Scientist: The target is a sulfurtransferase, with this sequence: MTSIKTIQCEDVPALLAQHDTLILDCRDLGDYRNGHMDGAMHSHDDLVEGLIRRGDKSRTMLIYCYSDHRSEHLTEFFTGFGFGSVYNLAGGYNRWQQQGQESGHG

The starting minibinder is: ENFIERKDLESFLKNLAKLNEENYKILKKMLEKEGLSTSELLKSYLKRQKMISEMAKKPKVSLSTLMKFHNKIMDQIRKDEREVMKLVEEAEKQ

Predicted complex (target, then binder):
Amino acid sequence: MTSIKTIQCEDVPALLAQHDTLILDCRDLGDYRNGHMDGAMHSHDDLVEGLIRRGDKSRTMLIYCYSDHRSEHLTEFFTGFGFGSVYNLAGGYNRWQQQGQESGHG
Amino acid sequence: ENFIERKDLESFLKNLAKLNEENYKILKKMLEKEGLSTSELLKSYLKRQKMISEMAKKPKVSLSTLMKFHNKIMDQIRKDEREVMKLVEEAEKQ
Repeated sequence: MTSIKTIQCEDVPALLAQHDTLILDCRDLGDYRNGHMDGAMHSHDDLVEGLIRRGDKSRTMLIYCYSDHRSEHLTEFFTGFGFGSVYNLAGGYNRWQQQGQESGHG
Repeated sequence: ENFIERKDLESFLKNLAKLNEENYKILKKMLEKEGLSTSELLKSYLKRQKMISEMAKKPKVSLSTLMKFHNKIMDQIRKDEREVMKLVEEAEKQ
């Protein structure tokens, strides 16, 4: 059984308040540019490589995709490189939007 | 090219091989409890261990290559998980 740390949308604010959390969006770049979680970076190859080579591996990471298992793979990938606090967002961006992520002003 | 450092590659693949083995042991026990054959699961497990070993022998591996390889291995592991769960569920209905 593969083990993944998963966080629910309602627990994200507490995670962000307690830690300097890096948020990675592993959706397609076009969708990222059309709208993403505040502060999220797109998980393009150069960013991922830079994090592996030079990143603080004790830093908390939150990773999301649409609602598929791609973010689970990237979560496990970073864990395999020794990142100690990597979380997959349950339900991805699709659920995040449903849970009242309203961008009334952007 | 963004090549992975040798020590990081070896550590990553060792952890991936351990994950593959731990998953195999769990799924094997599930099949054995129902009296089901484990031979196809063993073949899948051994194939992945060989793939991991061959990747570890490559002199240079790019980040992109390693990410694609990791995803391939994990997809196969999850396919085995789904197949075993289906077989166990069917056996318990009998």

Colleague: All structures and outcomes here are computed rather than measured, with each effect derived by comparing predicted interfaces.

Scientist: Should I expect M67Q in the binder to boost binding?

Colleague: No, expect little difference. In the binder's third helix, glutamine rests against target F77 just as methionine does, while binder D8 loses contact with target F81. The starting design remains our reference, the best so far.

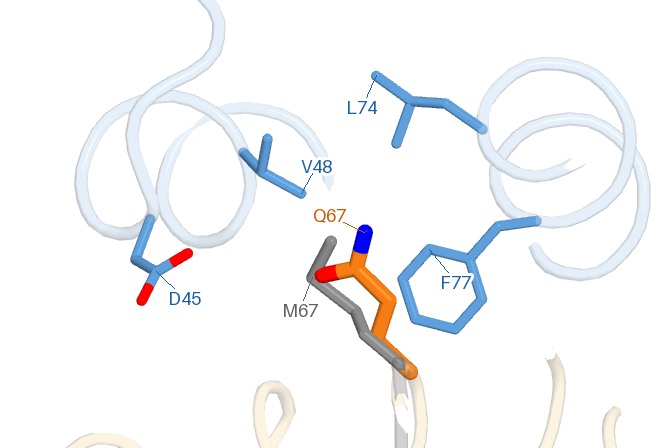
M67Q near target D45, V48, L74 and F77, with the old side chain gray, the new one orange and target residues blue. Only one of the repeated predictions is pictured each time, with dashes for its possible hydrogen bonds; some don't hold up in repeat predictions, and the text doesn't count them.

Scientist: Is M67R likely to strengthen binding?

Colleague: No, it is probably neutral. Arginine keeps the contact with target F77, reaches L74, forms a salt bridge with D45 and hydrogen-bonds to the S43 backbone. The cost of confining a long, charged side chain may offset these gains. M67 stays.

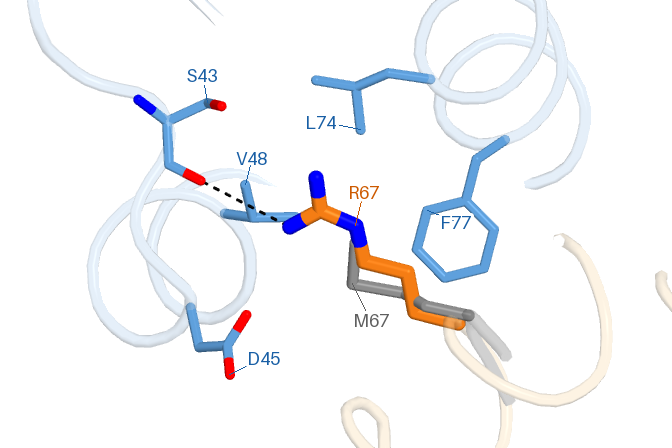
M67R with target S43, D45, V48, L74 and F77.

Scientist: Does N15S favour binding or disfavour it?

Colleague: Neither, the prediction suggests. Both side chains only graze target G80 from the first helix, so there seems little to lose. The reference keeps N15.

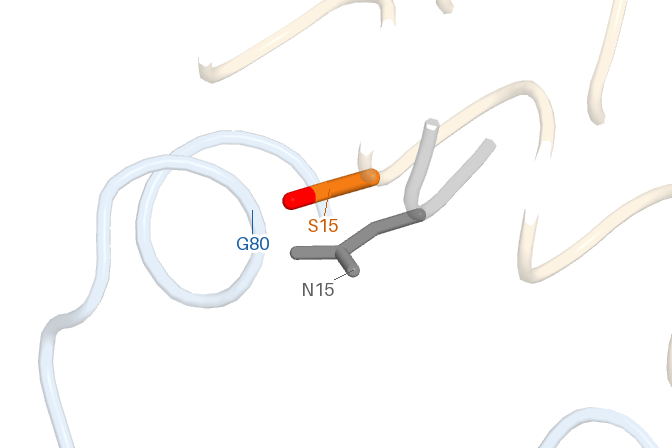
N15S beside target G80.

Scientist: Can the N2H variant out-bind the reference?

Colleague: Yes, it is predicted to, and becomes the reference. In the binder's opening loop, histidine retains the hydrogen bond to target D46 and the contact with E49, and also meets D45. The ring may cover this acidic patch more fully. Elsewhere, binder L63 reaches target D45, and binder M85 reaches target M1.

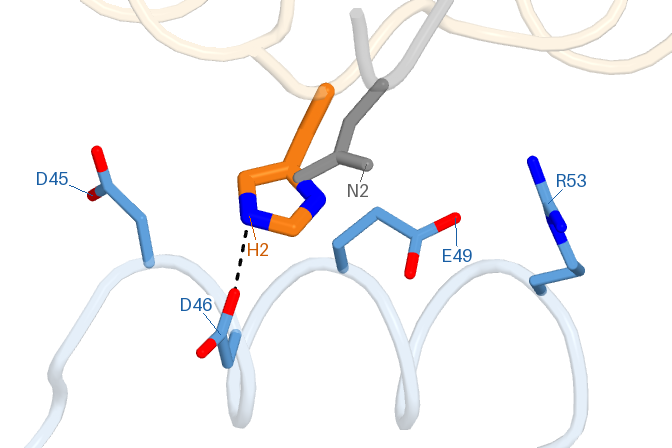
N2H with target D45, D46, E49 and R53.

Scientist: Does N23D disrupt the binder's association with the target?

Colleague: No, predicted association improves, so the change is kept. Asparagine in the first helix merely brushes target M1 and T2, whereas aspartate hydrogen-bonds to the M1 backbone. A negative charge plausibly suits the target's amino terminus.

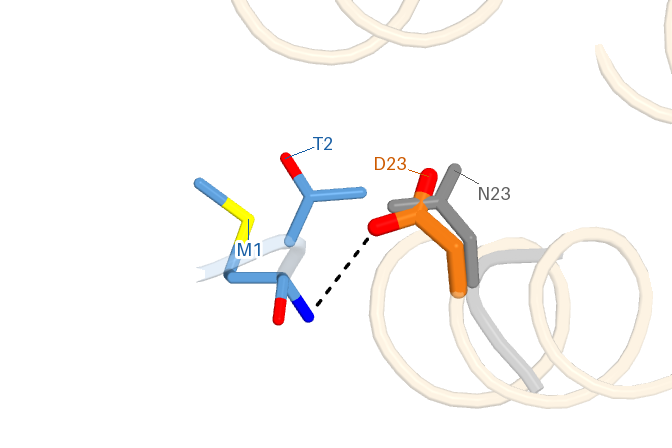
N23D near target M1 and T2.

Scientist: Does H2S bring about stronger binding than the reference has?

Colleague: No, modelled binding weakens sharply, and H2 stays. Serine hydrogen-bonds to target E49 but loses D45 and D46, probably being too short to span the patch. Binder D8, D23 and L63 also lose contacts with target F81, M1 and E49, respectively.

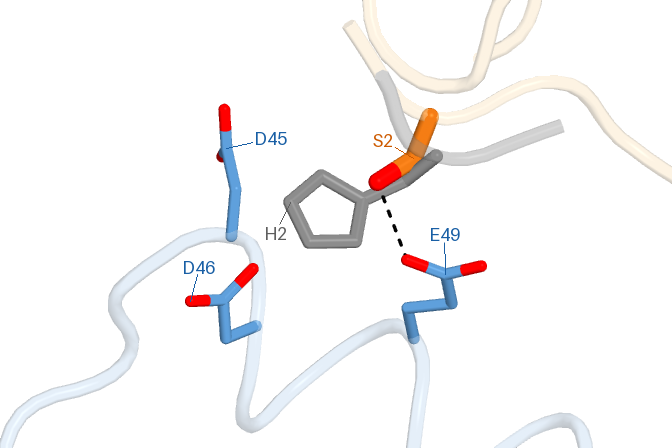
H2S with target D45, D46 and E49.

Scientist: Should I expect a boost from R78P?

Colleague: No, expect about the same binding, so R78 remains. Proline gives up the third helix's salt bridge to target E76. Binder I26 and E81 leave target M1, and E81 loses its bond to the target's T2 backbone, while binder V84 gains M1. Proline also tends to strain helices, so the contacts don't explain the tie.

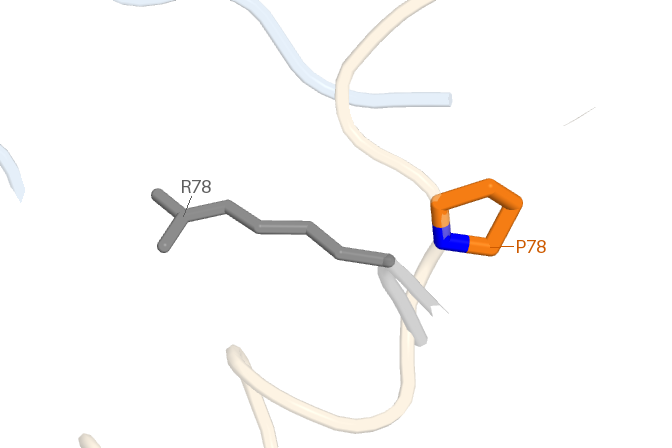
R78P, with the old binder laid onto the new pose and no target residue close enough to draw.

Scientist: Is M67Q likely to strengthen binding in the present reference?

Colleague: Yes, likely, and it is carried forward. Either side chain lies against target F77, so the contacts offer no explanation. The same change is neutral in the starting design, which suggests its value depends on the background, now including N2H/N23D.

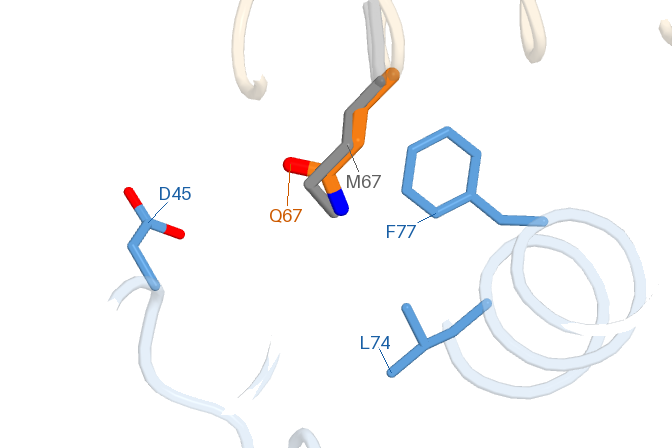
M67Q with target D45, L74 and F77.

Scientist: Does E81L favour binding or disfavour it?

Colleague: It disfavours it in the prediction, so E81 stays. Leucine still touches target M1 from the third helix but cannot replace glutamate's hydrogen bonds to T2. Binder M85 loses target M1 too. These losses may outweigh new contacts from binder D23 to target M1 and binder R78 to target H73.

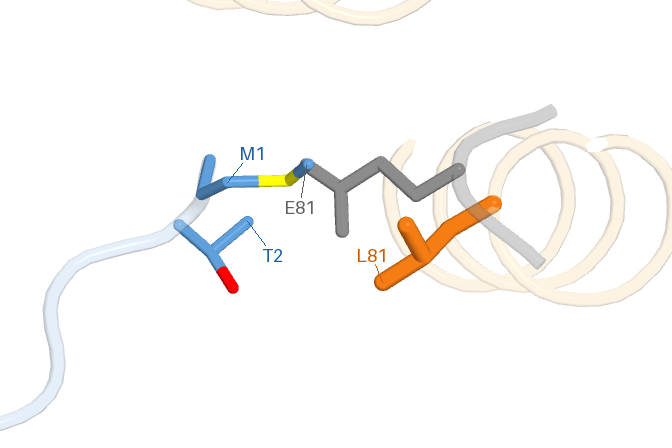
E81L beside target M1 and T2.

Scientist: Can the H2N/I26E variant out-bind the reference?

Colleague: Yes, it is expected to, and both changes are kept. The restored asparagine touches target D45 and hydrogen-bonds to D46 and E49. In the first helix, isoleucine hardly reaches target M1, but glutamate lies against it and hydrogen-bonds to its backbone. Binder R78 and E81 also gain contacts with target I4 and T2, respectively. Neither change can be credited alone.

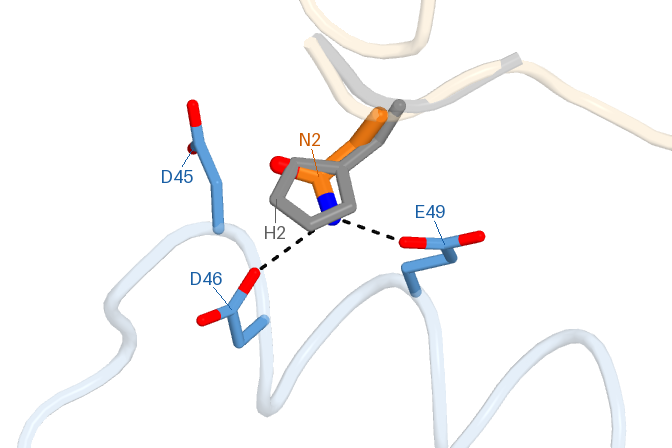
H2N with target D45, D46 and E49.

Scientist: Does E10D disrupt association?

Colleague: Yes, severely, according to the prediction, so E10 stays. Neither residue has a lasting target contact, yet binder N2 and L63 lose target D45, and binder E5 no longer nestles against target R53. Aspartate suits helices less well than glutamate, so it may unsettle the first helix and the adjoining loop.

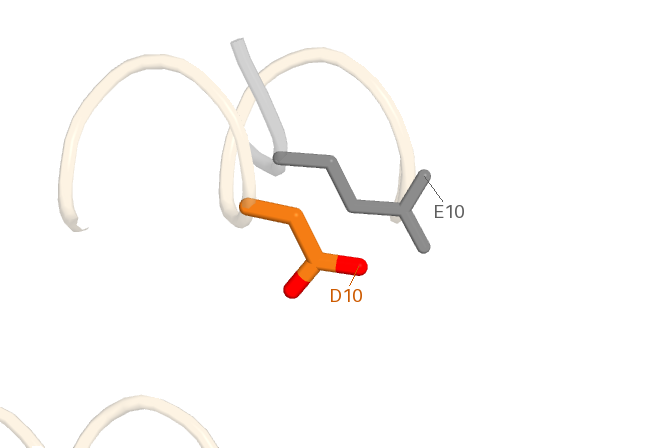
E10D, with no target residue close enough to draw.

Scientist: Does S11L bring about stronger binding?

Colleague: Yes, stronger binding is predicted, making this the reference. Serine makes no consistent contact, while leucine reaches from the first helix to target F81. Covering that aromatic ring with a nonpolar side chain probably helps, although binder D23 loses its bond to target M1 and binder R78 leaves target I4.

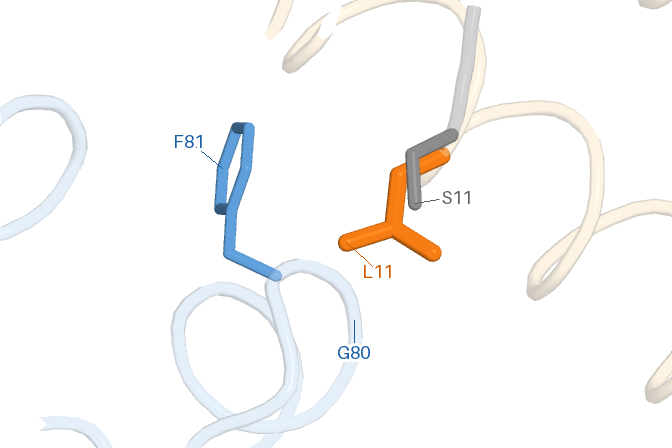
S11L near target G80 and F81.

Scientist: Should I expect Q67R to boost binding?

Colleague: No, expect a steep decline, so Q67 stays. Glutamine sits against target F77, but the arginine variant cannot be placed reliably on the target, leaving no contacts to interpret. Arginine is tolerated in the starting design, so background again seems to matter.

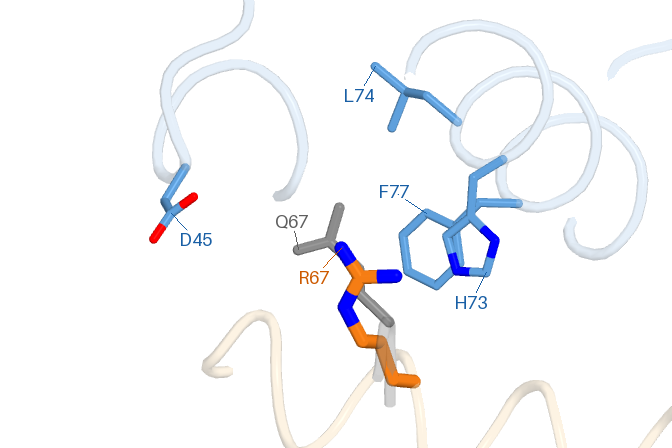
Q67R with target D45, H73, L74 and F77.

Scientist: Is L66M likely to strengthen binding?

Colleague: No, it probably weakens it, and L66 is retained. Leucine in the third helix touches both target F77 and F81, whereas methionine meets only F77. The branched shape may fit this pair of rings better.

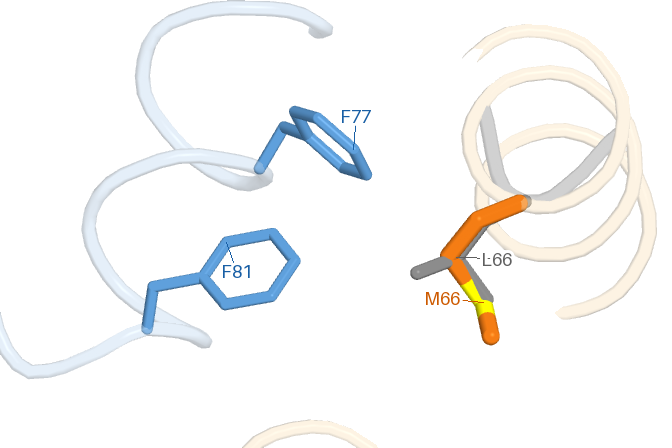
L66M beside target F77 and F81.

Scientist: Does N2R favour binding or disfavour it?

Colleague: It is predicted to disfavour it, so N2 stays. Arginine replaces the hydrogen bonds to target D46 and E49 with salt bridges but loses contact with D45. Fit across the patch appears to matter more than opposite charge.

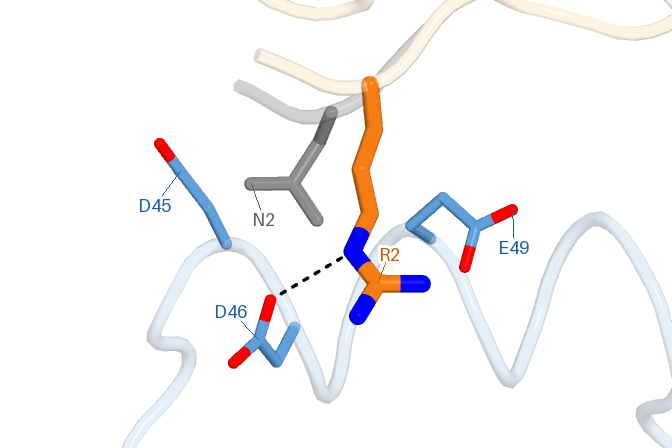
N2R with target D45, D46 and E49.

Scientist: Can the D75E variant out-bind the reference?

Colleague: No, they roughly tie in the prediction, and D75 remains. Aspartate in the third helix only skims target H73, and glutamate finds no regular partner, so little seems at stake.

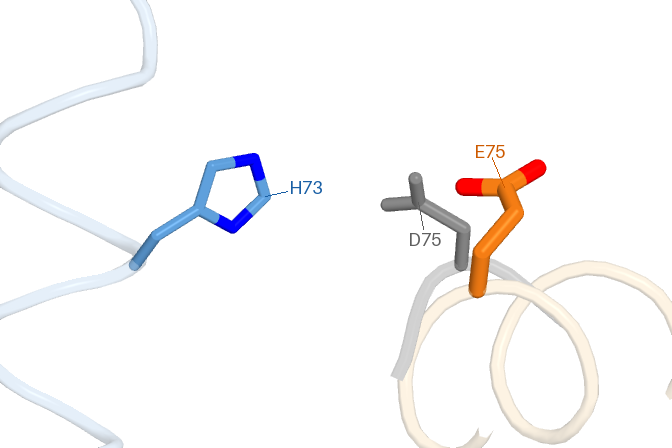
D75E near target H73.

Scientist: Does E26T disrupt association?

Colleague: No, modelled association is about the same. Threonine keeps the contact with target M1 without the backbone hydrogen bond, suggesting that bond is dispensable here. The reference keeps E26.

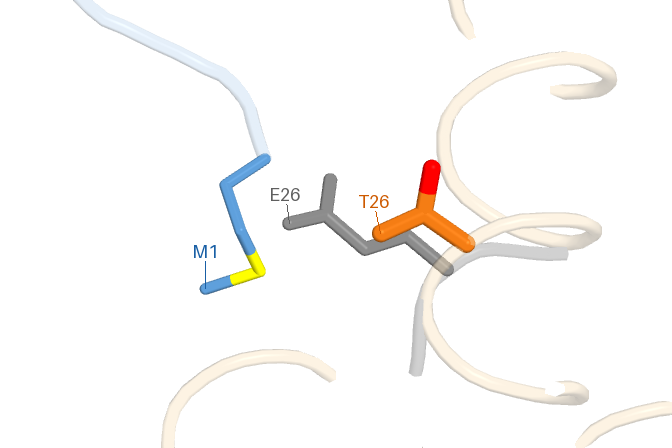
E26T beside target M1.

Scientist: Which design is best overall?

Colleague: The one carrying S11L/N23D/I26E/M67Q, with position 2 back to asparagine. It is predicted to bind far better than the start, with a confidently modelled interface. Its sequence is: ENFIERKDLELFLKNLAKLNEEDYKELKKMLEKEGLSTSELLKSYLKRQKMISEMAKKPKVSLSTLQKFHNKIMDQIRKDEREVMKLVEEAEKQ

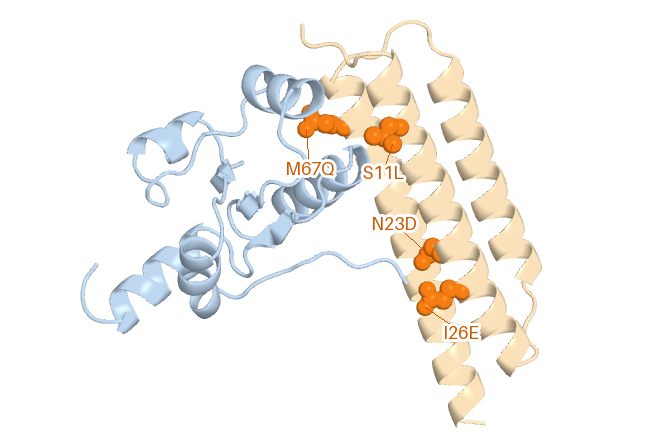
The final complex, with the target pale blue, the binder pale orange and side chains that differ from the start as orange spheres.

Scientist: What does this target want from a binder?

Colleague: The predictions favour nonpolar side chains over target F77 and F81, supplied by binder I4, L11, F12, L63 and L66. Beside them, glutamine is preferred at binder position 67, though only in the later backgrounds.

At the target's acidic D45, D46 and E49, they favour asparagine or histidine at binder position 2, each able to touch all three while hydrogen-bonding. Around target M1 and T2, they favour hydrogen-bond acceptors, notably binder E81. Aspartate at binder position 23 helps when introduced, although its bond does not persist, and position 26 accepts glutamate or threonine.

In the binder, the predictions argue against serine or arginine at 2, methionine at 66, leucine at 81 and, in the improved design, arginine at 67. They also disfavour aspartate at 10, even though that position makes no steady contact with the target.